User: The target is a calponin-homology (CH) domain-containing protein from Amphimedon queenslandica: MDGPDNLLETQAGRSALRVTTTAYTKWINAHFKAAGEEELTDLFNDLRDGSKLMTLIEILTGTKLVREKGKTRNHHMINITTVIDFLQSKEKIDLVGITSSGIADGNQTLTLGLIWKLILRYQVLIIT

The starting binder is a nanobody, numbered sequentially along its chain: EVQLVESGGGLVQAGGSLRLSCVASGITDGLFSMAWYRQPPGNERDWVATIQNTGIFYADSVKGRFTVSRDNAKNTLYLQMNSLEPEDTATYYCWDRYREIWGQGTLVTVSS

Structure prediction before any mutation:
Amino acid sequence: MDGPDNLLETQAGRSALRVTTTAYTKWINAHFKAAGEEELTDLFNDLRDGSKLMTLIEILTGTKLVREKGKTRNHHMINITTVIDFLQSKEKIDLVGITSSGIADGNQTLTLGLIWKLILRYQVLIIT
Amino acid sequence: EVQLVESGGGLVQAGGSLRLSCVASGITDGLFSMAWYRQPPGNERDWVATIQNTGIFYADSVKGRFTVSRDNAKNTLYLQMNSLEPEDTATYYCWDRYREIWGQGTLVTVSS
Repeated sequence: MDGPDNLLETQAGRSALRVTTTAYTKWINAHFKAAGEEELTDLFNDLRDGSKLMTLIEILTGTKLVREKGKTRNHHMINITTVIDFLQSKEKIDLVGITSSGIADGNQTLTLGLIWKLILRYQVLIIT
Repeated sequence: EVQLVESGGGLVQAGGSLRLSCVASGITDGLFSMAWYRQPPGNERDWVATIQNTGIFYADSVKGRFTVSRDNAKNTLYLQMNSLEPEDTATYYCWDRYREIWGQGTLVTVSS
């Protein structure tokens, strides 16, 4: 089964998008629950400011990432690009085609594509 | 030990230009996420600009007048400041996001 980039082309693809979105949200929320973090309720909107994405990366890797305190789109973009730069430079994950602007805008394909890359790299179920 | 040292500050008339440098020592893997902040006298430290591999971002107050750049071969971050205004008077700091290290700052004074 292909990743989420192919799910938006058909009506069957839209149904698979809903299933994929639910599965990816559950995967993230398993990590958040184990770490005592507030769970996501809306995958595409909850990741737009980059802060919860940073939380996920900190949980998965043990690193510390520094959030912007401002709430403008520029601050959201800086949070997201910090994550992307860390994943590419330190974790050596190929994120070609995934843009910070897409994540900040809540683009479903790009958001799911990013999470898919994380699932592929960090294929460890949380043991509770 | 990683250290950041800013230079290039000074006194300049309004409308003038300055170029700040921030040299990072003790780095072997390049500059990835770097920023300029400034602290006006008696005020909090304000964000100015950020340069990352995937984007360059500016505060609205400096956009179009300031340009951030870096030279990873020299481990140096730059801030080109044009069309300076008295409101730009501040101590300017560079910051390495990954290492959470600040430079000591360089004072820029813009006279009217």

Advisor: All structures and binding outcomes here are computed predictions, not measurements.

User: Tell me if F57L in the binder compromises binding.

Advisor: Yes, predicted binding is compromised. F57 in CDR2 rests against the target's helical residues M77, I78 and T81, whereas the leucine variant has no reliable pose. The broad aromatic ring probably covers this largely nonpolar patch better. The starting design remains the reference.

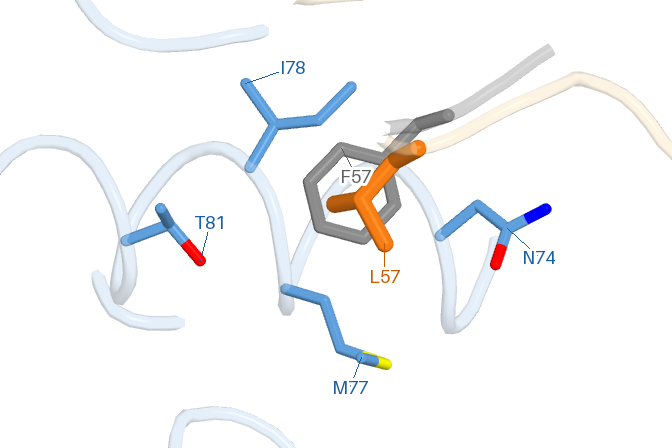
F57L beside target M77, I78 and T81, with the old side chain gray, the new one orange and target residues blue. Dashes in these pictures mark polar contacts in a single prediction; some don't hold up in repeat predictions, and the text doesn't count them.

User: What is the net effect on binding when the reference takes S33R?

Advisor: A predicted net loss. S33 in CDR1 only grazes target T82, and with arginine the binder cannot be placed confidently. There may be too little room for a long, charged side chain.

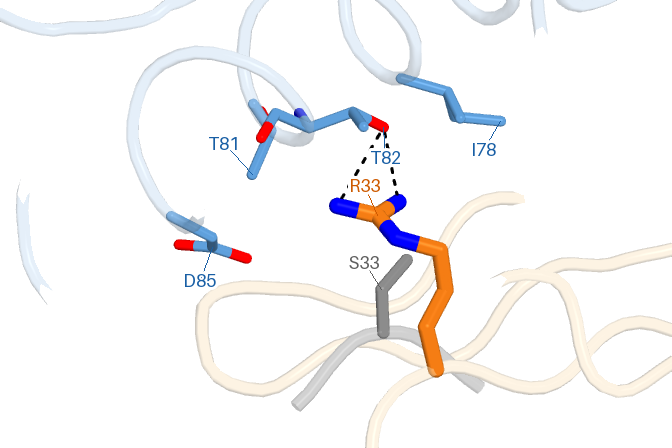
S33R near target I78, T81, T82 and D85.

User: Should T54G be considered a gain-of-binding variant?

Advisor: No, it is predicted to lose binding. T54 in CDR2 hydrogen-bonds to target D85 through both backbone and side chain. Glycine removes the hydroxyl and adds flexibility, either of which could explain why the pose becomes uncertain.

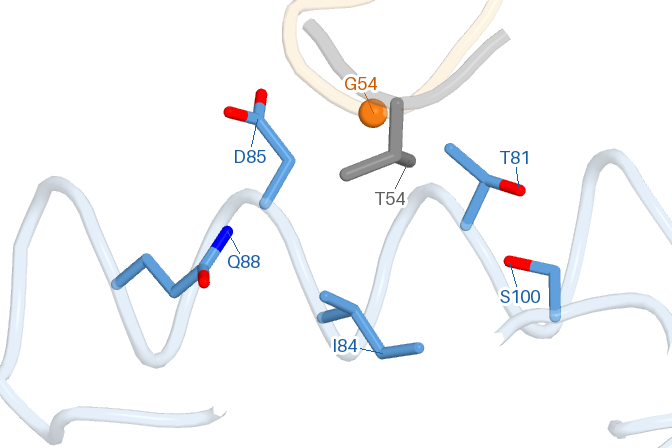
T54G near target T81, I84, D85 and Q88.

User: Does Y58D compromise binding?

Advisor: Yes, modelled binding weakens. Y58 in CDR2 makes a backbone hydrogen bond to target N74, and no dependable pose emerges with aspartate. That bond needs no particular side chain, so the contacts leave the loss unexplained.

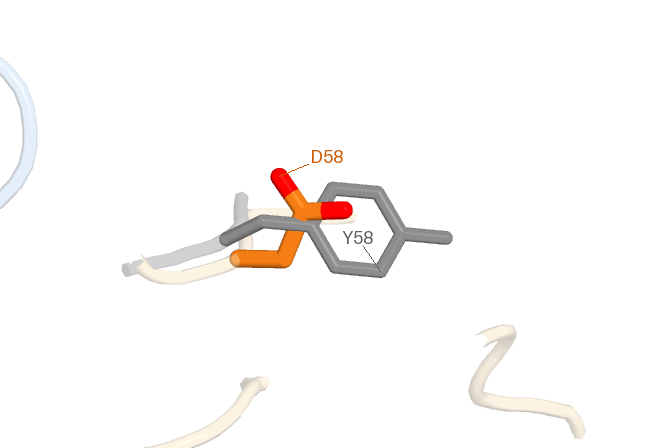
Y58D, with no target residue close enough to draw.

User: What is the net effect of T54L?

Advisor: A net loss in computed binding, with no convincing pose. Leucine is bulkier than threonine and cannot replace its side-chain hydrogen bond to target D85. Together with the glycine result, this suggests that the hydroxyl matters.

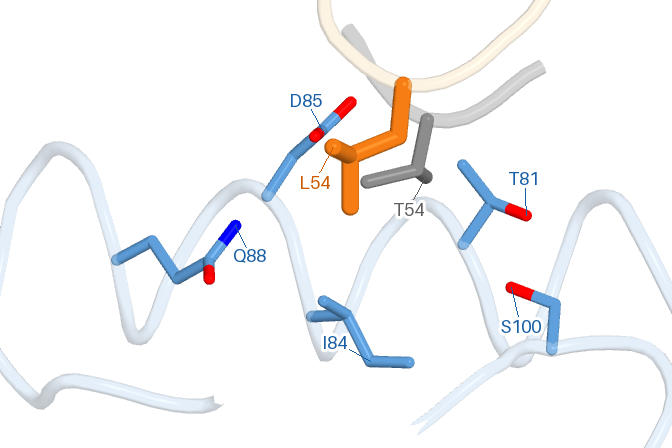
T54L beside target T81, I84, D85 and Q88.

User: Does E100D count as a gain-of-binding variant?

Advisor: Yes, it gains predicted binding and becomes the reference. Both acidic residues at this CDR3 position lie against target V66. Elsewhere, the binder's framework Y37 gains a hydrogen bond to target E68, and binder Q52 settles against target T82. The shorter side chain may let the binder seat more snugly.

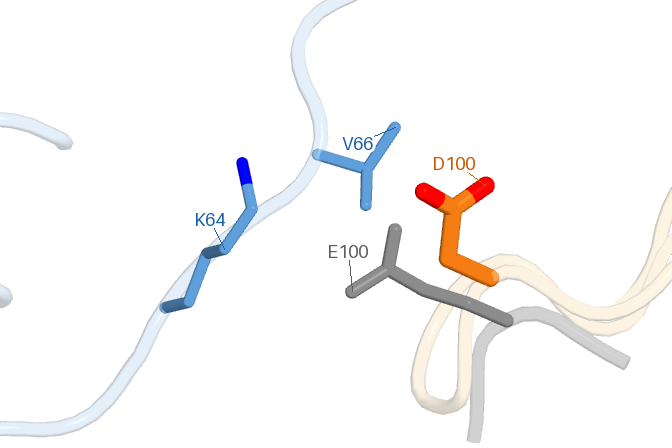
E100D near target K64 and V66.

User: Tell me if R97L compromises binding.

Advisor: It doesn't; it strengthens predicted binding and is carried forward. R97 in CDR3 forms a salt bridge with target E68 and hydrogen bonds to target T82 and the V66 backbone. Leucine trades these for simple contact with E68. Binder Q52 shifts its packing from target T82 to I78 and loses a hydrogen bond to T81, while binder Y98 leaves target F86. Arginine's bonds may not repay the cost of confining a long, charged side chain.

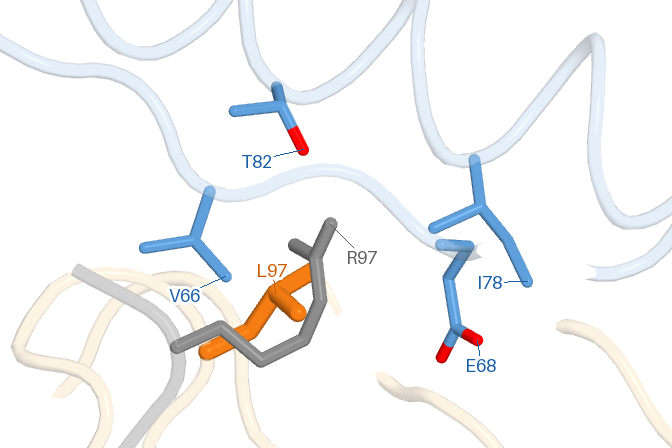
R97L among target V66, E68, I78 and T82.

User: What is the net effect when the reference is altered to give Y58V?

Advisor: A net gain in modelled binding, so V58 joins the reference. The backbone hydrogen bond to target N74 gives way to a faint contact, which does not explain the gain. The aromatic ring appears dispensable.

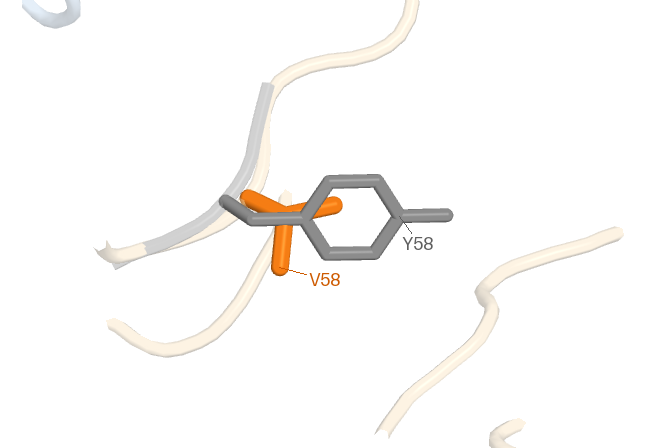
Y58V, with no target residue within drawing range.

User: Should T50D be considered a gain-of-binding variant?

Advisor: No, predicted binding falls sharply. T50 in CDR2 sits against target I78, and the aspartate variant has no trustworthy pose. Burying a carboxylate against this hydrophobic residue is probably costly, and nearby target E68 may repel it.

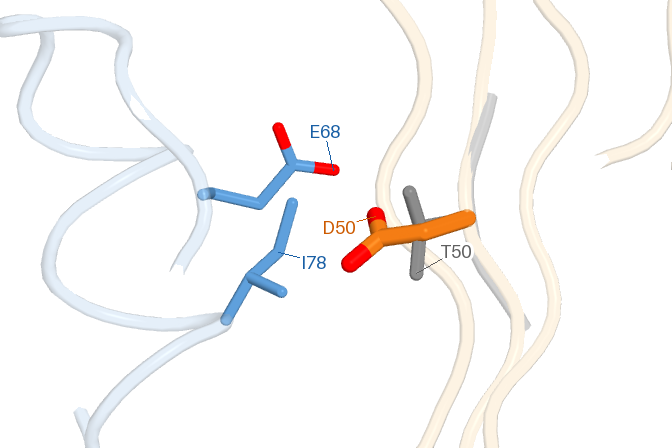
T50D laid onto the earlier design's pose, near target E68 and I78.

User: Does T54I compromise binding?

Advisor: Yes, severely, according to the prediction. Threonine both packs against and hydrogen-bonds to target D85, while isoleucine leaves the binder's placement uncertain. Isoleucine keeps the branched shape but lacks the hydroxyl, again pointing to a need for a small hydrogen-bond donor.

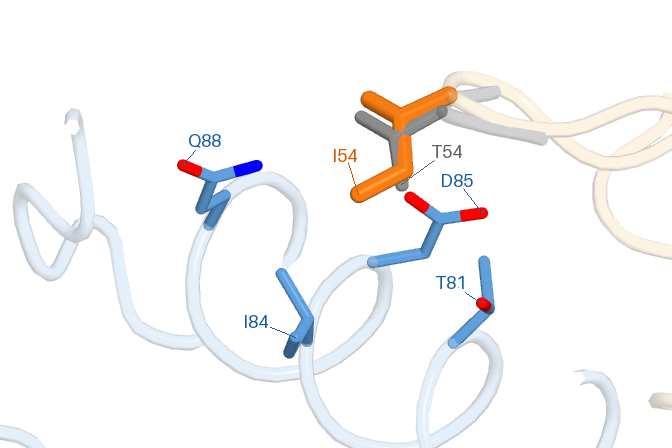
T54I near target T81, I84, D85 and Q88.

User: What net effect does L97Q have?

Advisor: A predicted net gain, making this variant the reference. Leucine's contact with target E68 is replaced by packing against target V66 and a hydrogen bond to its backbone. Glutamine thus restores a bond that arginine made, plausibly without the cost of its bulk and charge. Binder V58 also recovers the backbone bond to target N74, though binder F32 and N53 lose contacts with target S89.

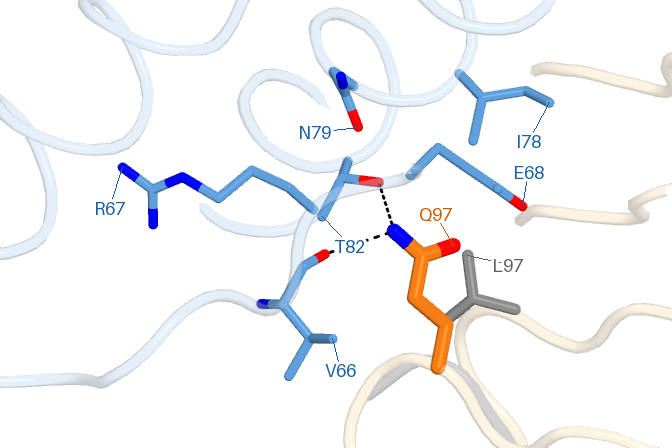
L97Q among target V66, R67, E68 and T82.

User: Is Y98E a gain-of-binding variant?

Advisor: No, predicted binding is about the same, and the reference keeps Y98. This CDR3 tyrosine only brushes target V66 and K90. Glutamate forms a salt bridge with K90, and binder W95 gains contact with target E68. The new ion pair may merely offset the interactions with water that it replaces.

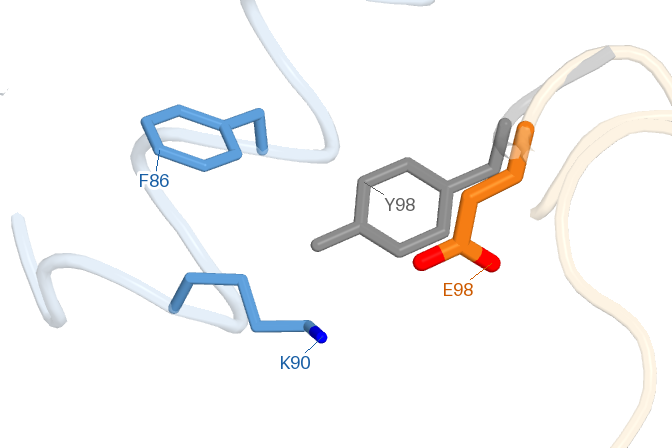
Y98E near target F86 and K90.

User: Tell me if S33R compromises binding in the current reference.

Advisor: Yes, modelled binding is heavily compromised. Serine still makes only marginal contact with target T82, and arginine again yields no reliable pose. A residue that contributes little contact may still need to be small.

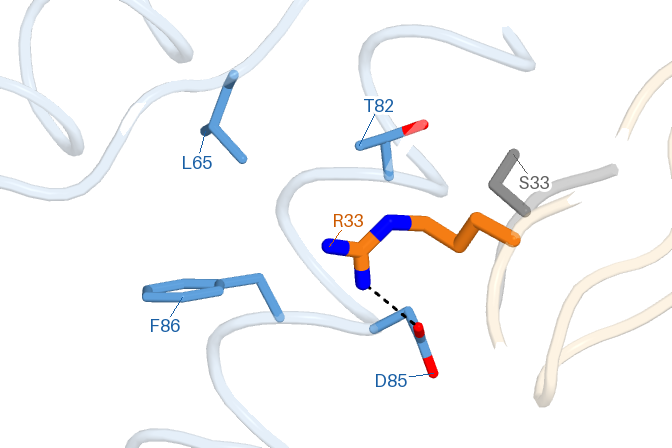
S33R near target L65, T82, D85 and F86.

User: What is the net effect of D100T?

Advisor: A net loss in predicted binding. Aspartate lies against target V66, but threonine scarcely reaches it, and binder W95 loses its own packing there. Position 100 may help arrange CDR3 around that valine.

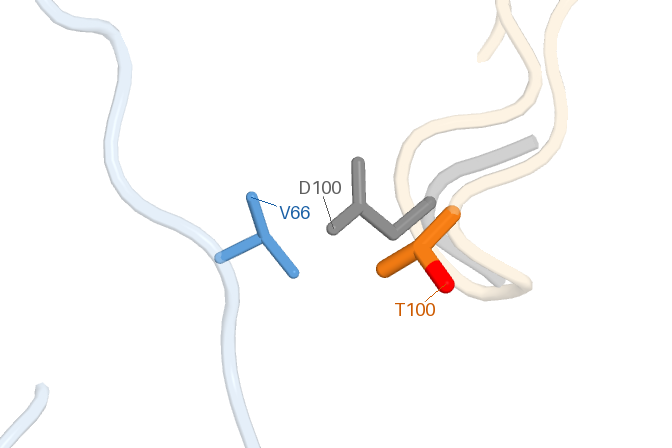
D100T beside target V66.

User: Should Q52N be considered a gain-of-binding variant?

Advisor: No, a large loss is predicted. Q52 in CDR2 packs against target I78 and T81 and hydrogen-bonds to T82 and the I78 backbone. With asparagine, the pose is uncertain. It offers the same amide on a chain one carbon shorter, so reach is probably what it lacks.

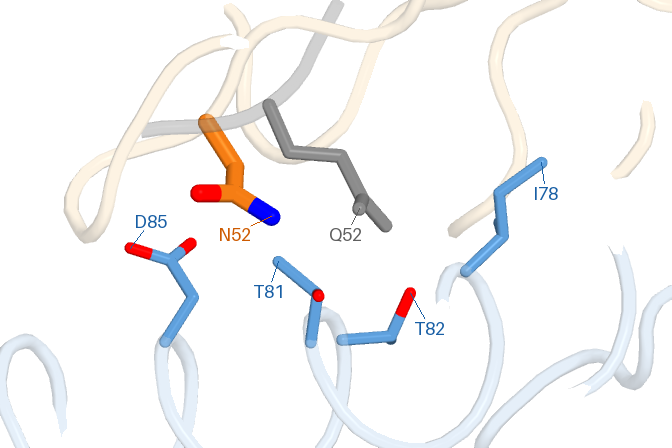
Q52N near target I78, T81, T82 and D85.

User: Does V58T compromise binding?

Advisor: No, computed binding is essentially intact, and the reference keeps valine. The backbone bond to target N74 fades to a light touch, and binder F57 loses its packing against target T81. Threonine's similar shape may explain why it is tolerated.

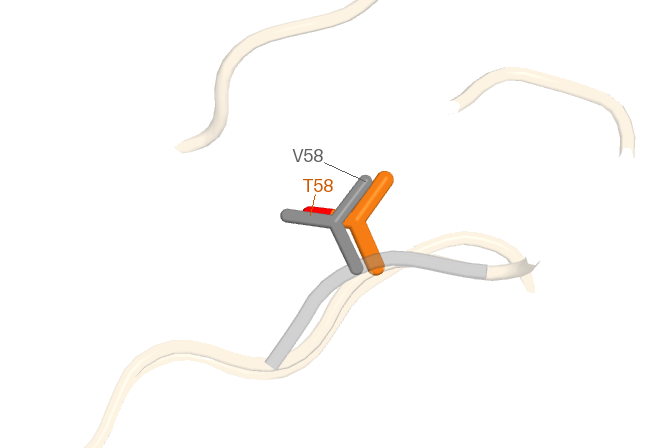
V58T, with no target residue near enough to show.

User: What is the net effect when the reference takes N53S?

Advisor: A large net loss in predicted binding. N53 in CDR2 rests against target D85 and makes a backbone hydrogen bond to it, whereas serine hardly meets it. Binder F32 also loses target D85 and F86, and binder W47 loses target H75, although binder Y98 gains contact with target K90. Asparagine may help seat the wider interface.

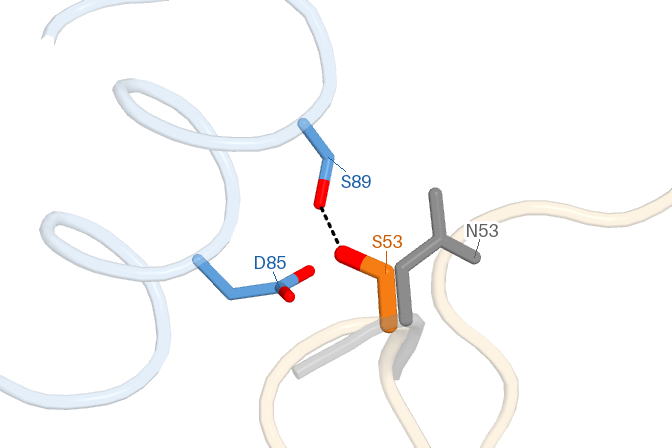
N53S near target D85 and S89, with the old binder laid onto the new pose.

User: Does Q52V qualify as a gain-of-binding variant?

Advisor: No, modelled binding drops steeply. Valine contacts target T81 and D85 but cannot make glutamine's hydrogen bonds to I78 and T82. Binder V58 loses its bond to target N74, and new packing of binder Y98 against target F86 and K90 does not compensate. Position 52 seems to need both length and polarity.

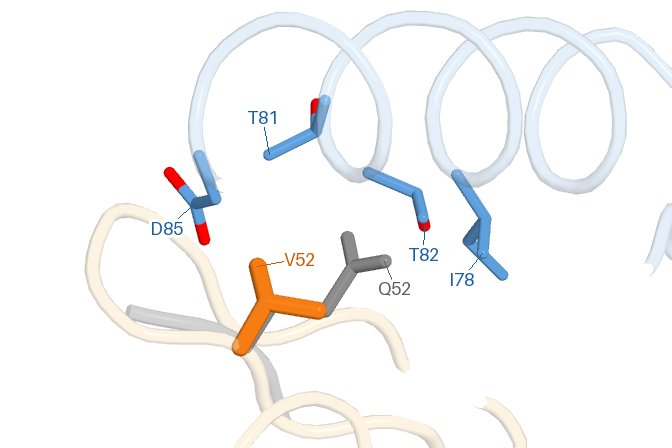
Q52V beside target I78, T81, T82 and D85.

User: Which design is best overall?

Advisor: The one carrying the substitutions Y58V, R97Q and E100D. It has a confidently modelled interface and far better predicted binding than the start. Its sequence is: EVQLVESGGGLVQAGGSLRLSCVASGITDGLFSMAWYRQPPGNERDWVATIQNTGIFVADSVKGRFTVSRDNAKNTLYLQMNSLEPEDTATYYCWDQYRDIWGQGTLVTVSS

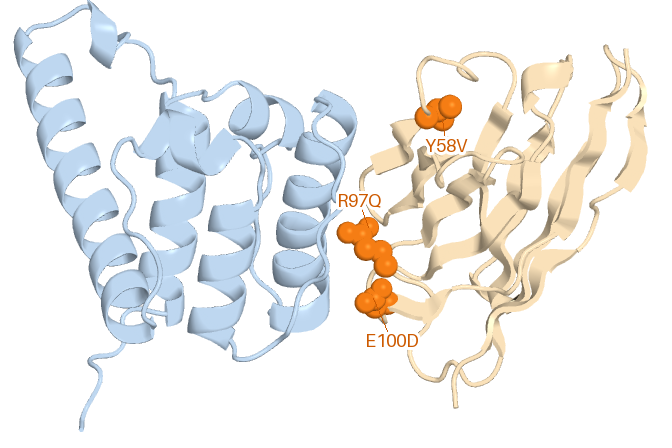
The whole final complex, with the target pale blue, the binder pale orange and side chains that differ from the start as orange spheres.

User: What does this target want from a binder?

Advisor: The predictions favor a CDR2 closely matched to the target's helix. On the polar side, that means a long amide at binder position 52 to reach target I78 and T82, with asparagine at 53 and threonine's hydroxyl at 54 to meet target D85. On the nonpolar side, they favor an aromatic ring at 57 over target M77, I78 and T81, and uncharged threonine at 50 against I78.

In CDR3, they favor neutral glutamine at 97 and the short aspartate at 100, which join binder W95 around target V66. Binder D29, F32, Y37 and W47 also make contacts, though their preferences, like those of W95, are untested. Position 58 suits valine or threonine.

The predictions argue against arginine at 33, aspartate at 50 or 58, shorter side chains at 52 or 53, and removing the hydroxyl at 54. They give no reason to pursue a salt bridge at 97 or 98 for its own sake.